Mutations in a minibinder directed at a bacterial OmpA-like domain

An exposed leucine near the end of a helix marked the binding site on the target, a bacterial OmpA-like domain-containing protein. A 67-residue minibinder covered its side chain and hydrogen-bonded to its backbone. Nothing was tested at the bench: all structures and changes in binding were computed.

Target sequence: MVPARRPRGGVYELEIVDEAGLDLSVEFDADALLAALTKDGRVALYGILFDVDRATRQPGSGEVLDTIASIMSAQPGLRLEVQGHTDSTGTAERNRTLSQERAAAVVSVLQLYGVDASRLEARGFGPDQPIGDNSTENGRQRNRRVELVRLP

Starting binder sequence: SPRPTFDPELLAGFTPRQKLRIARRSRAAQRKRLLSDPRYSPAQQRRMAAEFVRQANEYIDAVEAAQ

Predicted complex (target, then binder):
Amino acid sequence: MVPARRPRGGVYELEIVDEAGLDLSVEFDADALLAALTKDGRVALYGILFDVDRATRQPGSGEVLDTIASIMSAQPGLRLEVQGHTDSTGTAERNRTLSQERAAAVVSVLQLYGVDASRLEARGFGPDQPIGDNSTENGRQRNRRVELVRLP
Amino acid sequence: SPRPTFDPELLAGFTPRQKLRIARRSRAAQRKRLLSDPRYSPAQQRRMAAEFVRQANEYIDAVEAAQ
């Protein structure tokens, strides 16, 4: 189990704790997520995987999205853009399509958790908005993310 | 309309295992929210939660049967 990291510059990292294919509890700080959205208007999420075809459950994905839906329920005026981002591996055109599909998938799940469709937008940016150095694996991992951006 | 529905088209692009995981969590999350929604009477809350759960269960059963 890897503990959750503190927000840095409006970026919130959700640490993945599933190392053996077993369901494990994930520690998640909903207050920190809300604070980042309130203060910075955005937050980055990691470990939201929709293309993994293994029997392994990603322990943060369901709880993170349920928490987002709960935050939006408590704040009826909150509207979010769900943004998909990739690293620079592969073609930019392919990555824009993939990131759009991932963002749309997150929006679909949030709607099933009770968020009205009019409060959500999905955009894929592919590799066009890096936050890490694509020449290093650590930087690429930071670029493979979903961002939640508050809409006016 | 404020009536919650389980829309299976929202899961069309997911694998069967993902569909089951998401549907089960949706069922639990929506049941909890609907049973405590202050806009509705307790009877309305129970009816809406039961209907959403029924729809989610039908979907889960269909995905499992296709395995």

This leucine, Leu112, was flanked by Phe6, Leu10 and Leu11 of the binder's N-terminal loop, while Phe14 of the same loop lay against target Phe50 and Ala105. From the binder's first helix, Ile22 met target Val109, and Arg25, Ser26, Gln30 and Arg33 gathered around target Tyr113. Each mutant was built on and compared with the baseline, the best design up to that point.

Thr15Asp changed a binder loop residue that grazed target Asp53. The mutation was predicted to weaken binding and was discarded. Asp15 found no lasting partner, and binder Gln30 lost its hydrogen bond to the target Leu112 backbone. Repulsion between the two aspartates may have unsettled the loop.

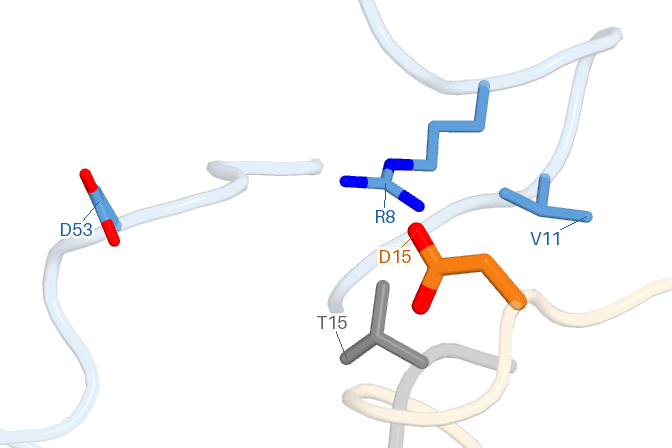
Thr15Asp is shown with the old side chain in gray, the new one in orange, and target Arg8, Val11 and Asp53 in blue. Only one of the repeated predictions is pictured each time, with dashes for its possible hydrogen bonds; the text follows the consensus of the predictions, so the two can differ.

Leu10Phe enlarged a loop residue that rested on target Ser108, Gln111 and Leu112 and hydrogen-bonded to Ser108 through its backbone. It was computed to be strongly unfavorable. The binder could no longer be placed reliably on the target, perhaps because a rigid ring did not fit where the branched leucine had.

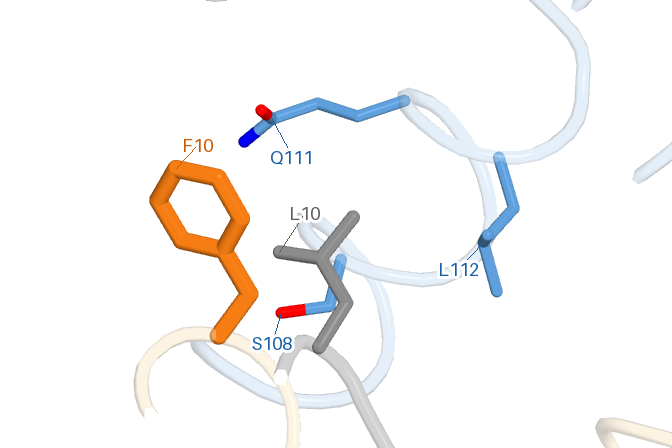
Leu10Phe is shown with target Ser108, Gln111 and Leu112.

The next mutant combined Asp7Phe, Leu10Phe, Arg25Tyr and Arg33Trp. Binder Asp7 had brushed target Leu112, and Arg25 had lain along target Gly62, Glu63 and Tyr113. Binder Arg33 had formed a salt bridge with target Asp66, touched Ala69, and hydrogen-bonded to Ser70 and the Tyr113 backbone. Predicted binding weakened sharply, and no dependable complex emerged. Losing the arginine's polar network may have hurt, but Leu10Phe alone had already produced such a result.

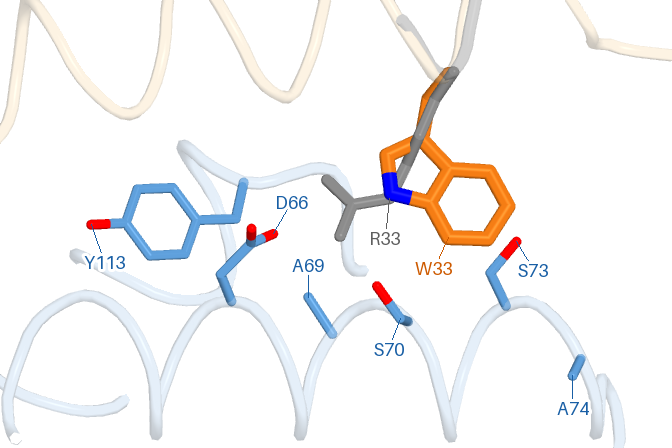
Arg33Trp is overlaid on the earlier pose, near target Asp66, Ala69, Ser70 and Tyr113.

Gln18Trp altered a residue of the first helix that only skimmed target Phe50 and Asp51. It was computed to be favorable, and this mutant became the baseline. In a shifted pose, Trp18 lay against target Gly62, Glu63 and Asp66. Binder Phe14 traded target Ala105 for Ser61, Gly62 and Leu65, while binder Leu10 lost its hydrogen bond to Ser108 and its contact with Gln111. Glycine leaves a flat stretch of helix exposed, which plausibly suited the broad indole ring.

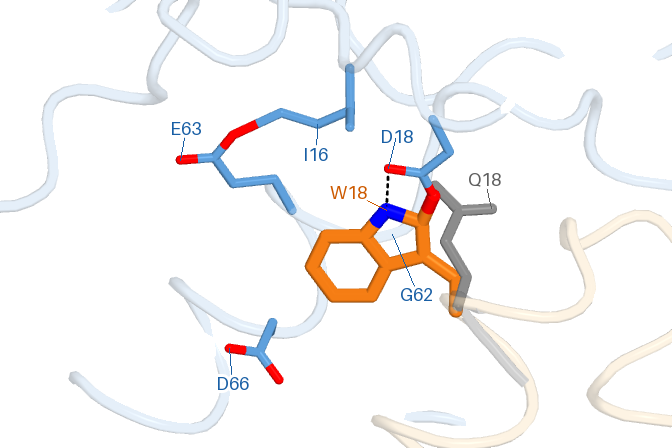
Gln18Trp is shown with target Gly62, Glu63 and Asp66, with the old binder overlaid on the new pose.

Thr5Glu, Ile22Lys, Ala29His and Phe52Tyr were introduced together. Binder Ile22 and Phe52 had rested on target Tyr113 and Leu112, respectively, with Ala29 just reaching the tyrosine and Thr5 the leucine. The set was predicted to weaken binding greatly and left the binder's position uncertain. A lysine charge in a hydrophobic contact was a likely cause, although it was not tested alone.

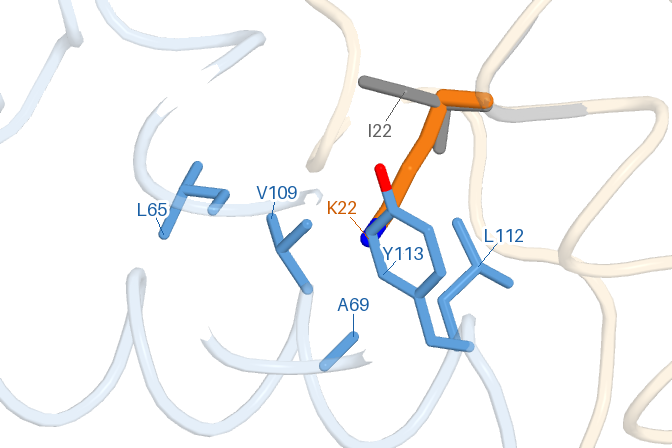
Ile22Lys is overlaid on the earlier pose, near target Leu65, Val109, Leu112 and Tyr113.

Leu11Asp replaced a loop leucine that leaned on target Leu112. The computed effect was highly unfavorable, with no well-defined bound arrangement. Aspartate is costly to strip of water and was probably a poor partner for the target's nonpolar side chain.

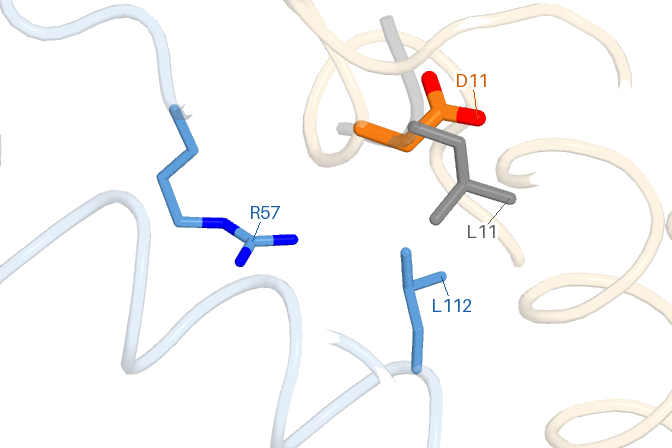
Leu11Asp is shown with target Arg57 and Leu112.

Another mutant carried Thr15Ser, Ala29Ile, Ala43Glu and Phe52Tyr. Binder Thr15 and Ala29 had made glancing contact with target Pro59 and Tyr113, respectively. In the binder's second helix, Ala43 had no regular partner and Phe52 touched target Leu112. The combination was predicted to strengthen binding, and all four mutations entered the baseline. Ile29 now pressed against target Asp66 and Tyr113, and Tyr52 hydrogen-bonded to the Leu112 backbone. The pose moved, returning binder Leu10 to target Gln111, Phe14 to Ala105 and Ile22 to Val109, as Phe14 left the patch around Gly62. The added nonpolar bulk and the new hydroxyl could both have helped, but their effects were not separated.

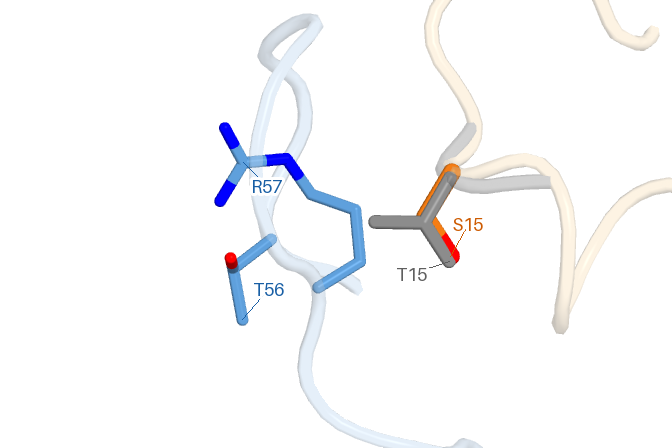
Thr15Ser is shown with target Thr56 and Arg57, with the old binder overlaid on the new pose.

Gln30Asp shortened a binder side chain that now lay against target Tyr113. Binding was predicted to be much weaker, and the complex was poorly defined. A likely reason was that the carboxylate faced the end of a target helix, where exposed backbone carbonyls disfavor negative charge.

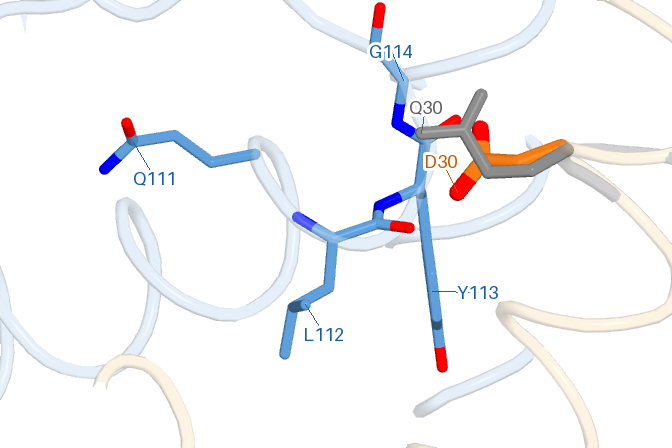
Gln30Asp is overlaid on the earlier pose, near target Gln111, Leu112, Tyr113 and Gly114.

Leu10Val trimmed the loop residue that spanned target Ser108, Gln111 and Leu112. This was computed to be unfavorable. Val10 kept Ser108 and Leu112 but no longer reached Gln111, suggesting that it had suitable chemistry but too little length.

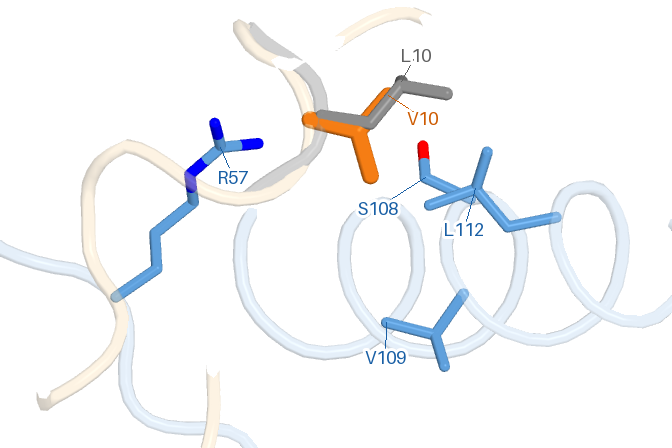
Leu10Val is shown with target Ser108, Val109 and Leu112, with the old binder overlaid on the new pose.

Thr5Val and Tyr59Phe were combined with the reversions Ser15Thr and Ile29Ala. Of the binder residues replaced, only Ile29 had consistently touched the target, at Asp66 and Tyr113. A large loss of binding was predicted. Ala29 scarcely reached Tyr113, Val5 grazed Leu112, and Thr15 and Phe59 made no lasting contact. The binder also shifted, drawing its Leu10 away from target Gln111 and Leu112. This fitted a need for bulk at position 29 without proving it.

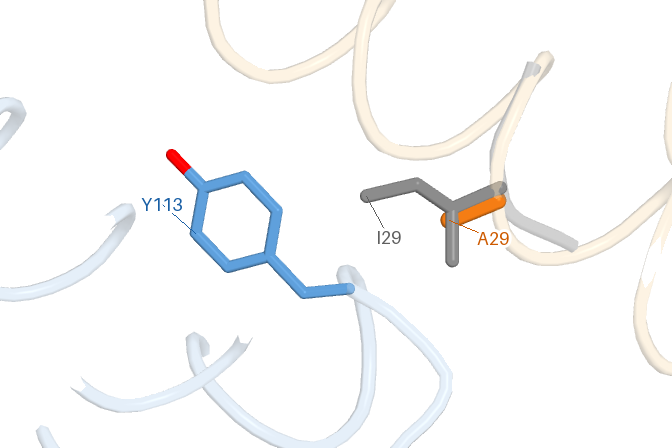
Ile29Ala is shown with target Tyr113, with the old binder overlaid on the new pose.

Phe14Tyr added a hydroxyl to the loop ring that sat on target Ala105 and Val109. It was computed to be markedly unfavorable. Tyr14 retained Val109 and hydrogen-bonded to the Ala105 backbone in an altered pose. The new bond apparently did not repay the cost of fitting a polar group into a hydrophobic patch.

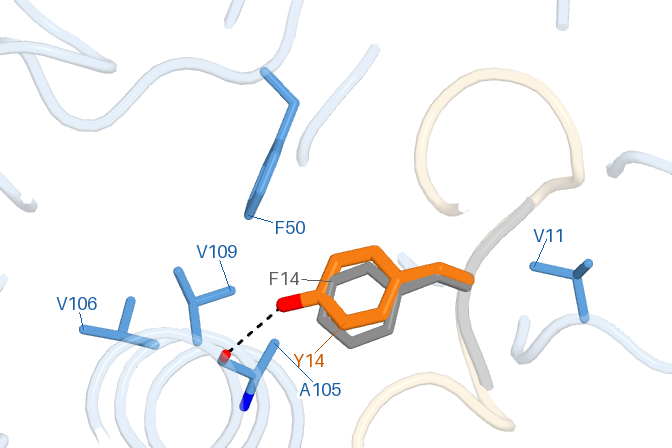
Phe14Tyr is shown with target Phe50, Ala105 and Val109, with the old binder overlaid on the new pose.

Asp7Ile, Leu11Ile, Ile22Tyr and Arg25His came as a group. Binder Leu11 and, marginally, Asp7 had touched target Leu112, and Ile22 had met Val109. Binder Arg25 had lain against target Tyr113 and Asp66, forming a salt bridge with the latter. The group was predicted to weaken binding severely and gave no trustworthy pose. Histidine probably could not replace arginine's reach and charge, and tyrosine may have crowded position 22.

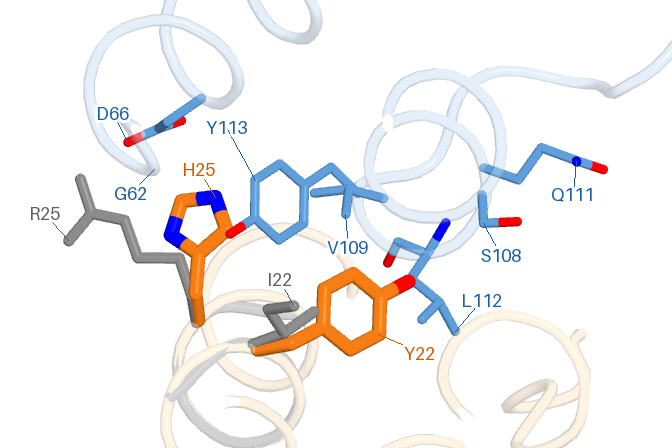
Arg25His and Ile22Tyr are overlaid on the earlier pose, near target Asp66, Val109, Leu112 and Tyr113.

Phe6Trp, Leu10Tyr, Arg21Met and Ile22Leu were then made together. Binder Phe6 and Leu10 had covered target Leu112 and its surroundings, Arg21 had brushed target Pro59, and Ile22 had rested on Val109. The result was computed to be very unfavorable, and the binding mode was unresolved. Larger rings may have overfilled the space around Leu112, although no one mutation could be blamed.

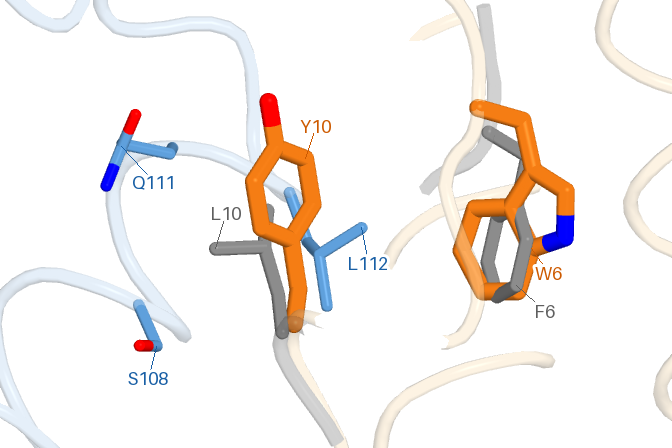
Leu10Tyr and Phe6Trp are overlaid on the earlier pose, near target Ser108, Gln111 and Leu112.

Arg21Tyr, Ile22Val, Ser26Lys and Arg33Lys all fell in the binder's first helix. Arg21 and Ile22 had the contacts just described, and Arg33 touched target Gly114. Ser26 nestled against target Leu112 and Tyr113, hydrogen-bonding to the leucine's backbone. Predicted binding fell steeply, with no reliable placement of the binder. One possible cause was that lysine was too long for the close approach that serine allowed.

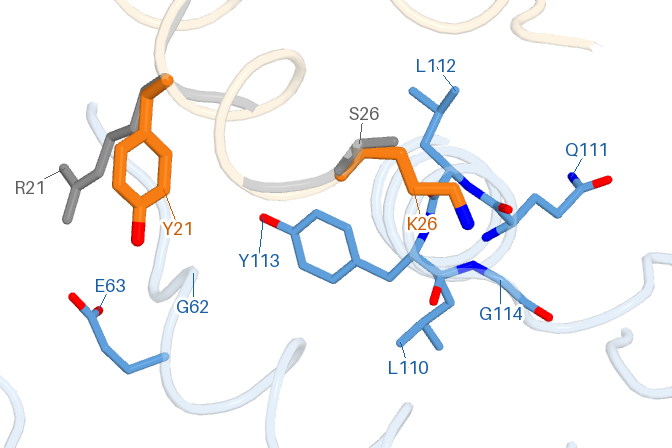
Arg21Tyr and Ser26Lys are overlaid on the earlier pose, near target Gly62, Glu63, Leu112 and Tyr113.

Gly13His, Arg25Ile, Ser26Asp and Ile29Val changed a loop glycine bordering target Arg57, together with helix residues that engaged target Asp66, Leu112 and Tyr113. This mutant was computed to be strongly unfavorable, and its contacts could not be assigned. Isoleucine cannot form the salt bridge of Arg25, nor can a charged aspartate side chain donate a hydrogen bond as Ser26 could, so either change might have contributed.

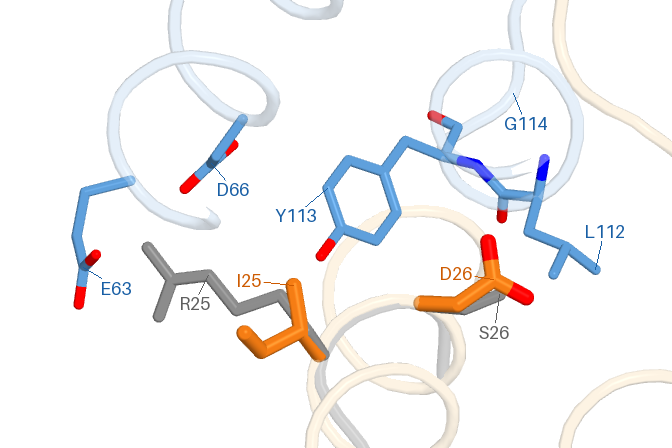
Arg25Ile and Ser26Asp are overlaid on the earlier pose, near target Glu63, Asp66, Leu112 and Tyr113.

Gly13Glu changed only that glycine, which had lightly touched target Arg57. It was predicted to strengthen binding and joined the baseline. Glu13 had no persistent partner on the target, so the contacts did not explain the gain.

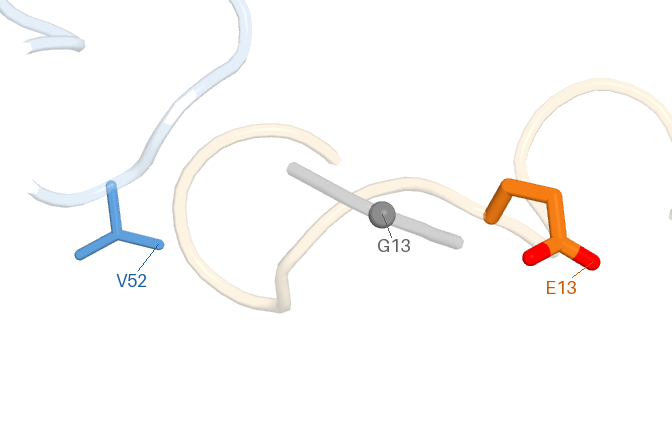
Gly13Glu is shown with target Val52.

Leu10Tyr replaced the leucine lying on target Ser108, Gln111 and Leu112, whose backbone again hydrogen-bonded to Ser108 in this baseline. Much weaker binding was predicted, and no convincing complex formed. Together with the phenylalanine and valine mutants, this suggested a space closely matched to leucine.

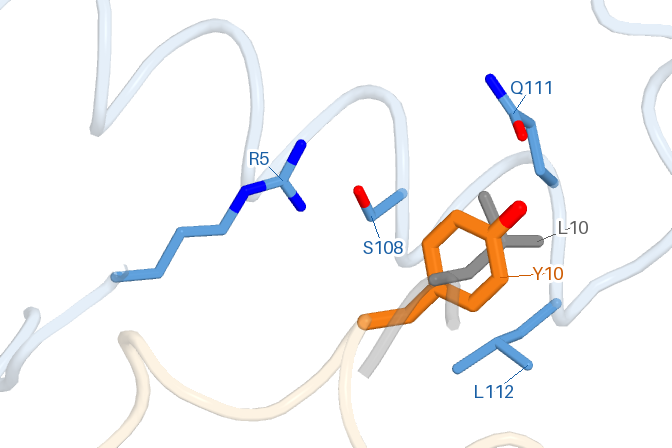
Leu10Tyr is shown with target Ser108, Gln111 and Leu112.

The reversion Glu13Gly was combined with Arg17Lys, Arg21Glu and Gln30Leu. Binder Glu13 and Arg17 had no regular target partners, Arg21 skimmed target Gln58 and Pro59, and Gln30 hydrogen-bonded to the target Leu112 backbone. The mutant was computed to be favorable and became the baseline. Leu30 lay against target Tyr113 and Gly114, binder Arg25 gained contact with target Gly62, and the other new residues made no sustained contact. Nonpolar packing at position 30 may have outweighed the lost hydrogen bond, although that mutation was not isolated.

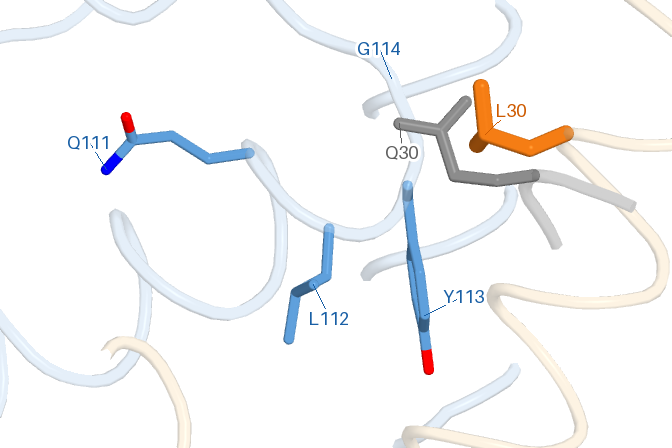
Gln30Leu is shown with target Gln111, Leu112, Tyr113 and Gly114.

This mutant was the best design overall, with a confidently modelled interface and predicted binding far stronger than at the start. It carried Thr15Ser, Arg17Lys, Gln18Trp, Arg21Glu, Ala29Ile, Gln30Leu, Ala43Glu and Phe52Tyr.

Final binder sequence: SPRPTFDPELLAGFSPKWKLEIARRSRAILRKRLLSDPRYSPEQQRRMAAEYVRQANEYIDAVEAAQ

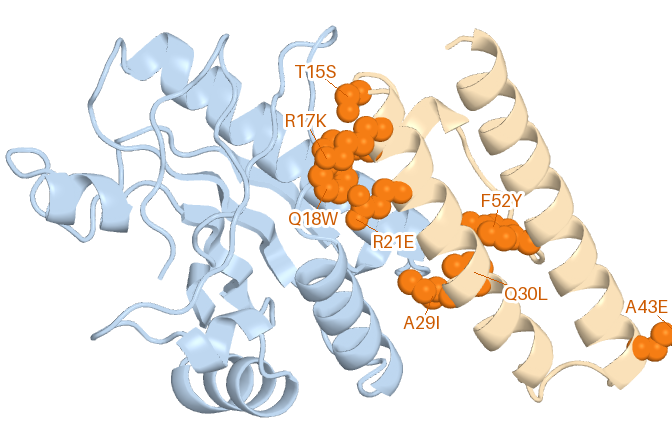
The final complex is shown with the target in pale blue, the binder in pale orange, and side chains that differ from the start as orange spheres.

The predictions favored a binder that enclosed target Leu112 and Tyr113 with closely fitted, mostly nonpolar side chains. In the binder loop, this meant Phe6, Leu10 and Leu11 around Leu112, and Phe14 on target Phe50, Ala105 and Val109. In the first helix, it meant aliphatic residues at positions 22, 29 and 30 around Tyr113. Polar groups completed the interface: the small Ser26 bonded to the Leu112 backbone, Arg25 paired with target Asp66, and Arg33 bonded to the backbone of target Tyr113 and Gly114. Binder Trp18 and Tyr52 arrived in favorable mutants but were not among the final design's main contacts.

Single mutations argued against an aromatic or shorter residue at binder position 10, a hydroxyl on Phe14, and aspartate at positions 11, 15 or 30. Evidence for keeping Ile22, Arg25, Ser26, Ile29 and Arg33 was less direct, because they were replaced only in combinations, but every such mutant was predicted to bind far more weakly.